How does a binder hold a surface that mixes greasy side chains, exposed backbone and charges of both signs? This site on a TonB C-terminal domain-containing protein from Avrilella dinanensis offers all three, and every polar group buried there must trade its water for a new partner. Our binder is a nanobody. Nothing here has been assayed: all structures and effects on binding are computed.

Target sequence: MRMIFAFLLLILSTDVSAQQDSVYVQTEVIVPETVTDSVDVPIRTNARFDKGLRAFRNYIAENFNFHNVNIEELNLDPQQAYYTVYLLFDIDENGNPQNFKPVNSTKENSVYKEAVRVVKSSRWVPATQNGKPISQTFSVPVSVYVEDLLGK

Starting nanobody: EVQLVESGGGLVEAGGSLRLSCVASGLTFSRSAMAWFRQVPGQEREFVSHITKRRGSTYYADSVKGRFTISRDNAKNAMYLQMNELKPDDTAVYYCAADTASIFFLDSPESFDFWGQGTQVTVSS

This is the structural model for those sequences.
Amino acid sequence: MRMIFAFLLLILSTDVSAQQDSVYVQTEVIVPETVTDSVDVPIRTNARFDKGLRAFRNYIAENFNFHNVNIEELNLDPQQAYYTVYLLFDIDENGNPQNFKPVNSTKENSVYKEAVRVVKSSRWVPATQNGKPISQTFSVPVSVYVEDLLGK
Amino acid sequence: EVQLVESGGGLVEAGGSLRLSCVASGLTFSRSAMAWFRQVPGQEREFVSHITKRRGSTYYADSVKGRFTISRDNAKNAMYLQMNELKPDDTAVYYCAADTASIFFLDSPESFDFWGQGTQVTVSS
């Protein structure tokens, strides 16, 4: 229930290069609650798409096949500007996306399925803890402009 | 070559107003989503406001909601930010950004391929 509050601890890491400028790929990270002054504080790096978050967005955009989307199942509001699906998945110790689940009331429709298909084929640098690869869970809000869904 | 050129920055007293403009060239403006970001030296770029393609649905960071209004004029290839009730905390370099892709991550600077050079806004107390 309180796993979300751990995000801020990871962001406060002193490793400037590891945190990069991108924080909108939501990360659910299991962080042990340890003594803050201890010499045993784990050194942790986050999983990341090889060339970073911008490359990941471009990877999705380049591989997302709009012919796989059934527009009618989306029930788009006439004034709706974009449609968002939220993917929860793990990046395993080898950098492979696994265990996809919809979150934030995301329906398992053709947009969700296409986003999963594309993300599943991606390659990541795995997270590490004290230099060892670990599994890390992500939540990614993939948004598609309605204009592009409609073929404009 | 895509170019985004901001204008309208300057010095203003707290409680005052400014209107920023961003004129775009080298892209199909009506098919581009546009955003304003701001940056204080030594900090990350902060999302301010986003206006979507064509129909121009808008949304705002909580810190500016109710005070700032984003708009677009597709005939002029221009986007605007009307900033009212300015506070010293609004002092920053303001950047225009454009997204031409079909997929984006909400509020993320990584979704924007093209950036202006920035315009300074300074709010004195």

Numbering runs sequentially along each chain, not by an antibody scheme. Each candidate is built on the baseline, the best design so far, and its edits carry forward only if it becomes the new baseline.

What does S102G do? The binder's Ser102, in CDR3, rests against target Phe66 and Asp148, hydrogen-bonds to Asp148, and pairs its backbone with that of Tyr145.

Prediction: Binding is essentially unchanged. Gly102 only grazes the target, while CDR2 gains hydrogen bonds to target Glu147, which may offset the loss.

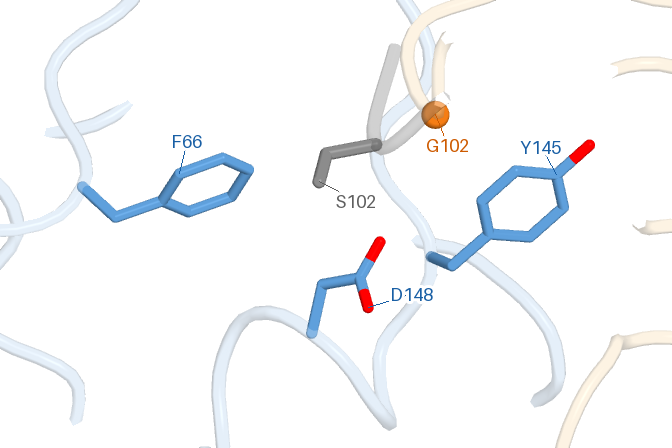
S102G beside target Phe66, Tyr145 and Asp148, with the old side chain gray, the new one orange and target residues blue. Throughout, dashed lines are the polar contacts of just the one model drawn; the text follows the consensus of the predictions, so the two can differ.

What about R54K, S102K and F105L together? The binder's Arg54, in CDR2, touches target Glu147, and Ser102 sits as before. Phe105, in CDR3, spans target Leu53, Phe56, Arg57, Ile60, Val140 and Val142.

Prediction: Modelled affinity rises, and this becomes the baseline. Leu105 covers less, mainly Leu53 and Arg57. Lys102 lies against Phe66 and Asp148, plausibly suiting both with its hydrocarbon stem and positive tip. Lys54 and its CDR2 neighbours gain hydrogen bonds to Glu147. No single edit can take the credit.

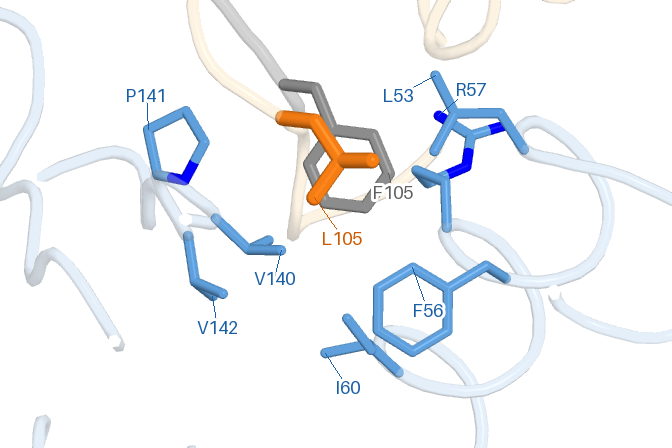
F105L with target Leu53, Phe56, Arg57, Ile60 and Val142.

How does D113L fare? Asp113, in CDR3, forms salt bridges with target Arg54 and Arg57.

Prediction: The edit is predicted to improve binding and joins the baseline. Leu113 merely brushes target Arg54, and the binder's Asp99 loses contact with target Tyr145. The contacts do not explain the gain, although exposed salt bridges often repay little of their desolvation cost.

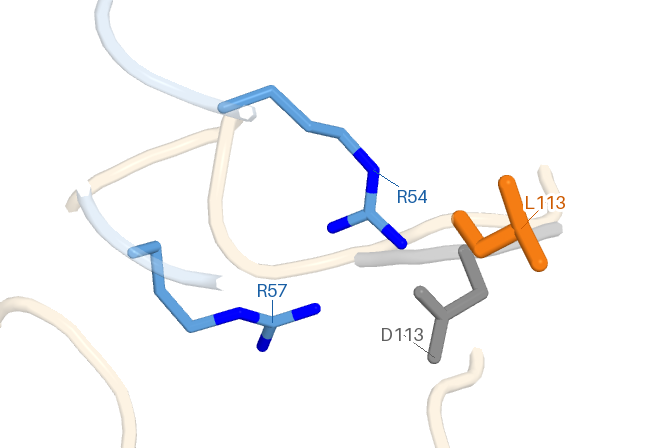
D113L with target Arg54 and Arg57.

What happens with L105I, E110Y and F112L, all in CDR3? Leu105 touches target Leu53, Arg57 and Val142, Glu110 lies against target Leu53 and Arg54, and Phe112 grazes that same Arg54.

Prediction: Computed affinity falls sharply, and no reliable complex emerges. Reshaping the face that meets this target helix may be responsible, but the edits cannot be separated.

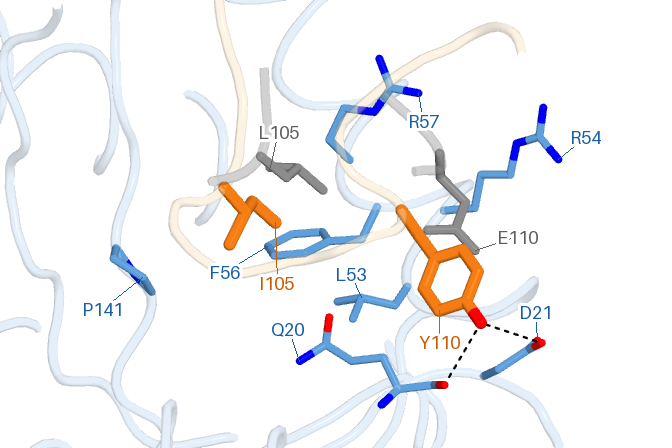
L105I and E110Y with target Leu53, Arg54, Phe56 and Arg57.

What do you expect from K53W with L106D? Lys53, in CDR2, makes a backbone hydrogen bond to target Glu147 and a salt bridge with Asp148. Leu106, in CDR3, contacts target Tyr82 and Pro141, pairing backbones with the latter.

Prediction: Binding is expected to be much weaker. Trp53 keeps the backbone bond without the salt bridge, and Asp106 scarcely reaches Pro141, although the binder's Asp107 gains a hydrogen bond to Tyr82. Either the bulky indole or a charge beside a largely nonpolar patch could be costly.

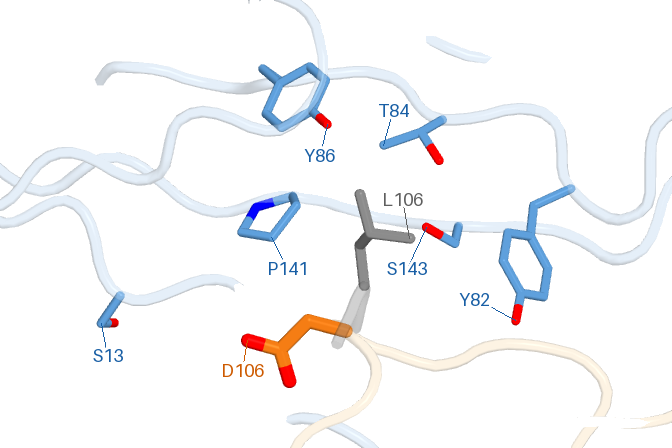
L106D with target Tyr82, Pro141 and Ser143.

How about T58I with D107V? Thr58, in CDR2, skims target Ala81, and Asp107, in CDR3, has no lasting target contact.

Prediction: Modelled binding is greatly reduced, and the nanobody cannot be placed with confidence. Such sparse contacts offer no explanation, though altered loop conformation is possible.

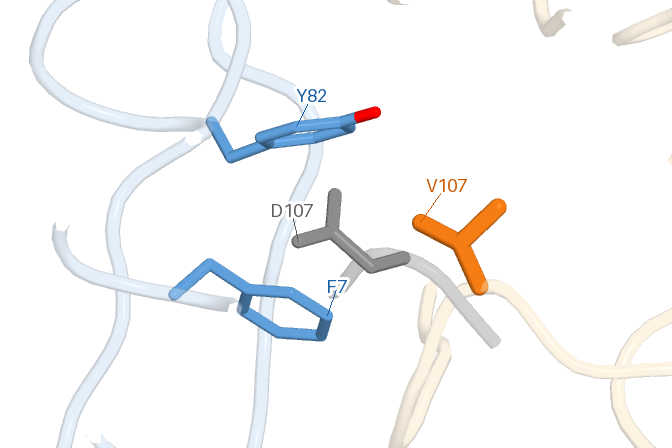
D107V with target Phe7 and Tyr82.

Where do T52N, F104L and L113D take us? Thr52, in CDR2, touches target Ala81 and Tyr145 and hydrogen-bonds to Glu147. Phe104, in CDR3, lies across target Tyr82, Ser143 and Tyr145, pairing backbones with Ser143. Leu113 brushes target Arg54.

Prediction: Computed affinity falls steeply, with no dependable binding geometry. Earlier baselines tolerate Asp113, so suspicion rests more on the other two edits.

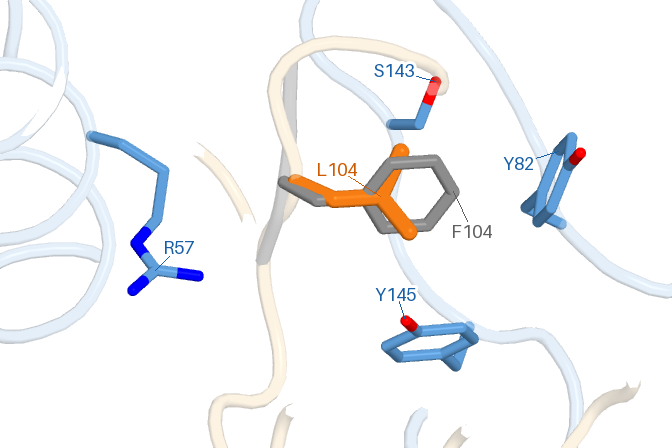
F104L with target Tyr82, Ser143 and Tyr145.

And F104I alone, replacing the ring that meets target Tyr82, Ser143 and Tyr145?

Prediction: This edit is predicted to impair binding severely. Yet Ile104 keeps the same partners and the backbone bond. The likely difference is fit: a flat aromatic ring can meet tyrosines in ways a branched aliphatic chain cannot.

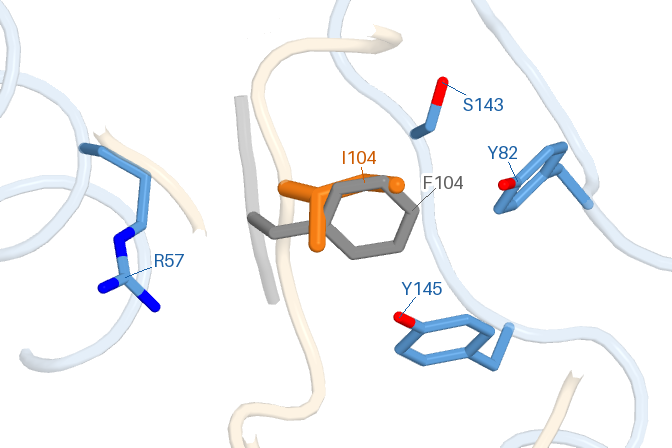
F104I with target Tyr82, Ser143 and Tyr145.

What follows from K54R, T58L and S111W? The binder's Lys54 touches target Glu147 and bonds to it through the backbone, Thr58 skims target Ala81, and Ser111, in CDR3, makes a backbone hydrogen bond to target Arg57.

Prediction: Modelled binding is far weaker, with no trustworthy arrangement to inspect. Arginine is tolerated at position 54 in the starting nanobody, so bulk at 111 or loss of threonine at 58 seems likelier to matter.

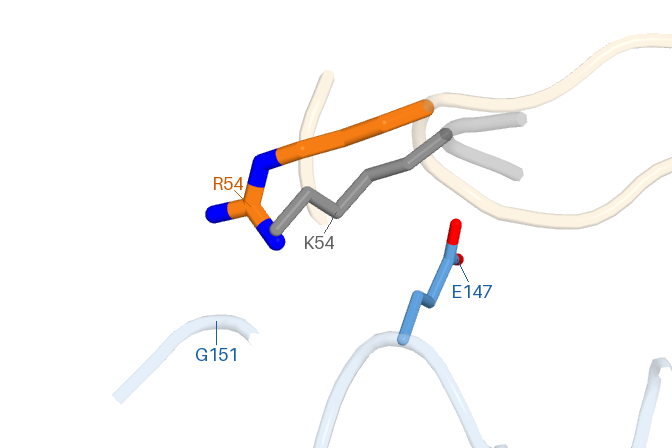
K54R with target Glu147 and Gly151.

What does S57T bring? The binder's Ser57, in CDR2, rests on target Ala81.

Prediction: Computed affinity stays about level, and the baseline stands. Thr57 also rests on Ala81, so its extra methyl apparently adds little.

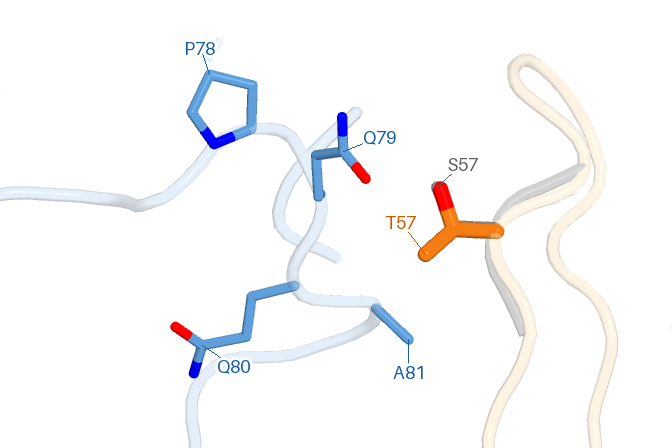
S57T with target Pro78, Gln79, Gln80 and Ala81.

How does K53L behave, given the lysine's backbone bond to target Glu147 and salt bridge with Asp148?

Prediction: Binding is about unchanged. Leu53 keeps the backbone bond and drops the salt bridge, which therefore looks dispensable. The result for K53W with L106D probably has another cause.

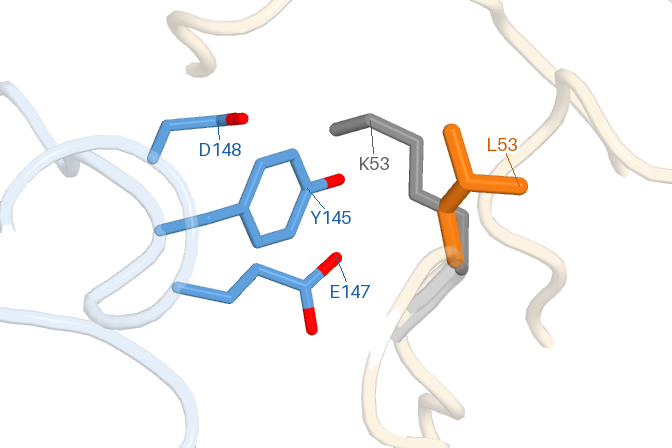
K53L with target Tyr145, Glu147 and Asp148.

What of A33G, G56E and D107Y? Ala33, in CDR1, touches target Tyr145, Gly56, in CDR2, just reaches target Glu147, and Asp107 has no steady partner on the target.

Prediction: Modelled affinity hardly moves. Gly33 loosens its contact, Glu56 remains peripheral and Tyr107 finds no stable partner. The binder's Lys53 gains a salt bridge with Glu147, so small effects may cancel.

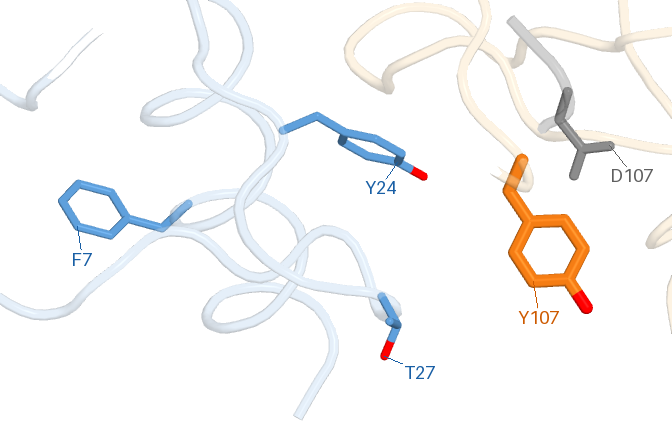
D107Y with target Phe7, Tyr24 and Thr27.

What comes of F112Y, which adds a hydroxyl to a ring that grazes target Arg54?

Prediction: Computed binding is much weaker. Tyr112 still grazes that arginine, but other contacts shift. The binder's Lys53 gains contact with target Tyr145, while Lys54 loses its packing against Glu147, Ile103 leaves Phe66, and Leu106 loses its backbone bond to Pro141. Phe112 may therefore help position the loops.

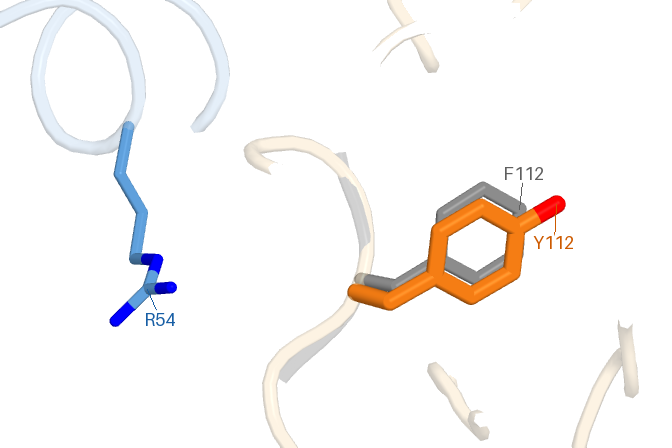
F112Y with target Arg54.

What if S57T comes with L106G? Ser57 rests on target Ala81, while Leu106 contacts target Tyr82 and Pro141 and bonds to the proline's backbone.

Prediction: Modelled binding is improved, and both edits enter the baseline. Thr57 stays on Ala81, and Gly106 makes a backbone hydrogen bond to target Ser143. The binder's Phe104 adds contact with Val144, and Asp107 hydrogen-bonds to Tyr82. Since S57T alone is neutral, glycine probably drives the gain, perhaps by letting CDR3 settle along the target strand.

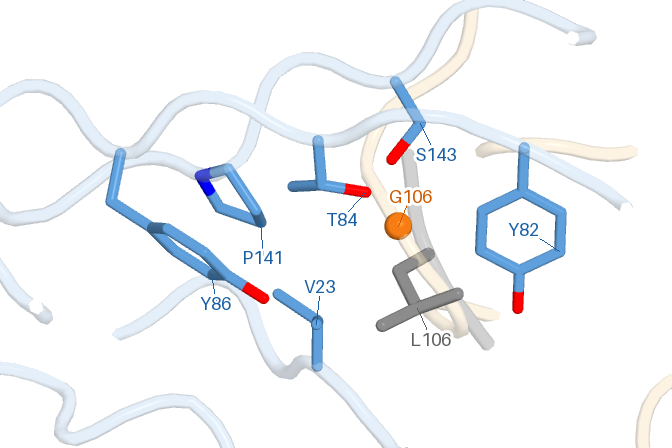
L106G with target Tyr82, Pro141 and Ser143.

How do the CDR3 edits A101L, F104P and S108L fare? Ala101 lightly touches target Arg57, Ala61 and Tyr145. Phe104 covers target Tyr82 and Ser143 through Tyr145, and Ser108 has no steady contact.

Prediction: Computed affinity falls heavily, and no convincing complex forms. Proline lacks both an aromatic ring and a backbone NH, making it a plausible cause, though either leucine could contribute.

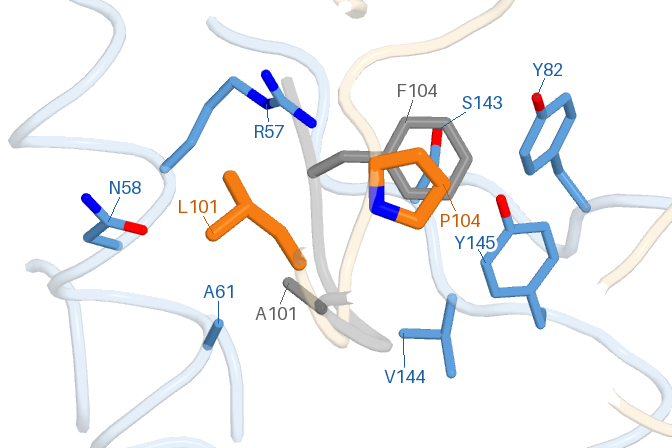
F104P and A101L with target Arg57, Ala61, Tyr82, Ser143 and Tyr145.

The best design thus carries R54K, S57T, S102K, F105L, L106G and D113L. Its predicted binding is far stronger than the starting nanobody's, and its interface is modelled with confidence.

Final sequence: EVQLVESGGGLVEAGGSLRLSCVASGLTFSRSAMAWFRQVPGQEREFVSHITKKRGTTYYADSVKGRFTISRDNAKNAMYLQMNELKPDDTAVYYCAADTAKIFLGDSPESFLFWGQGTQVTVSS

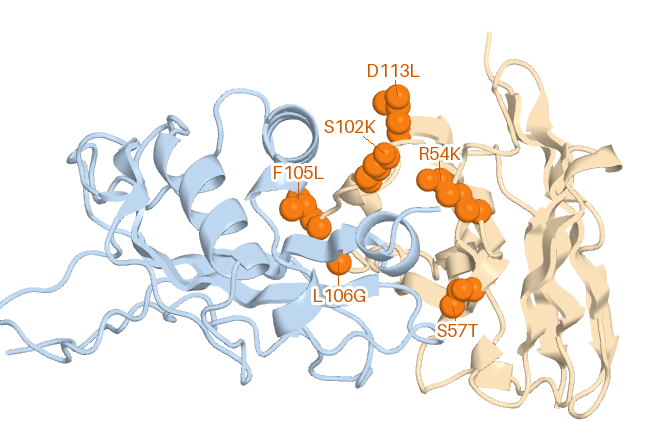
The final complex, with the target pale blue, the binder pale orange and side chains that differ from the start as orange spheres.

So what does this target want? The predictions favor a CDR3 that lies along the strand around target Ser143, with aromatic Phe104 against target Tyr82 and Tyr145 and a flexible glycine at 106. Nearby, the binder's hydrophobic Ile103 meets Ala61, Phe64, Phe66 and Val144, and its long Lys102 spans Phe66 and Asp148. Leu105 and Glu110 cover the helix around target Leu53, while Asp99 pairs with target Arg57. CDR2 holds target Glu147 largely through backbone hydrogen bonds.

Not every available salt bridge is worth making: leucine is favored over aspartate at binder position 113 and matches lysine at 53. The predictions argue against an aliphatic replacement for Phe104 or a hydroxyl on Phe112. More tentatively, because these edits appear only in combinations, they also disfavor aspartate at 106, larger hydrophobic residues at 58, and bulky aromatics at 53, 110 or 111.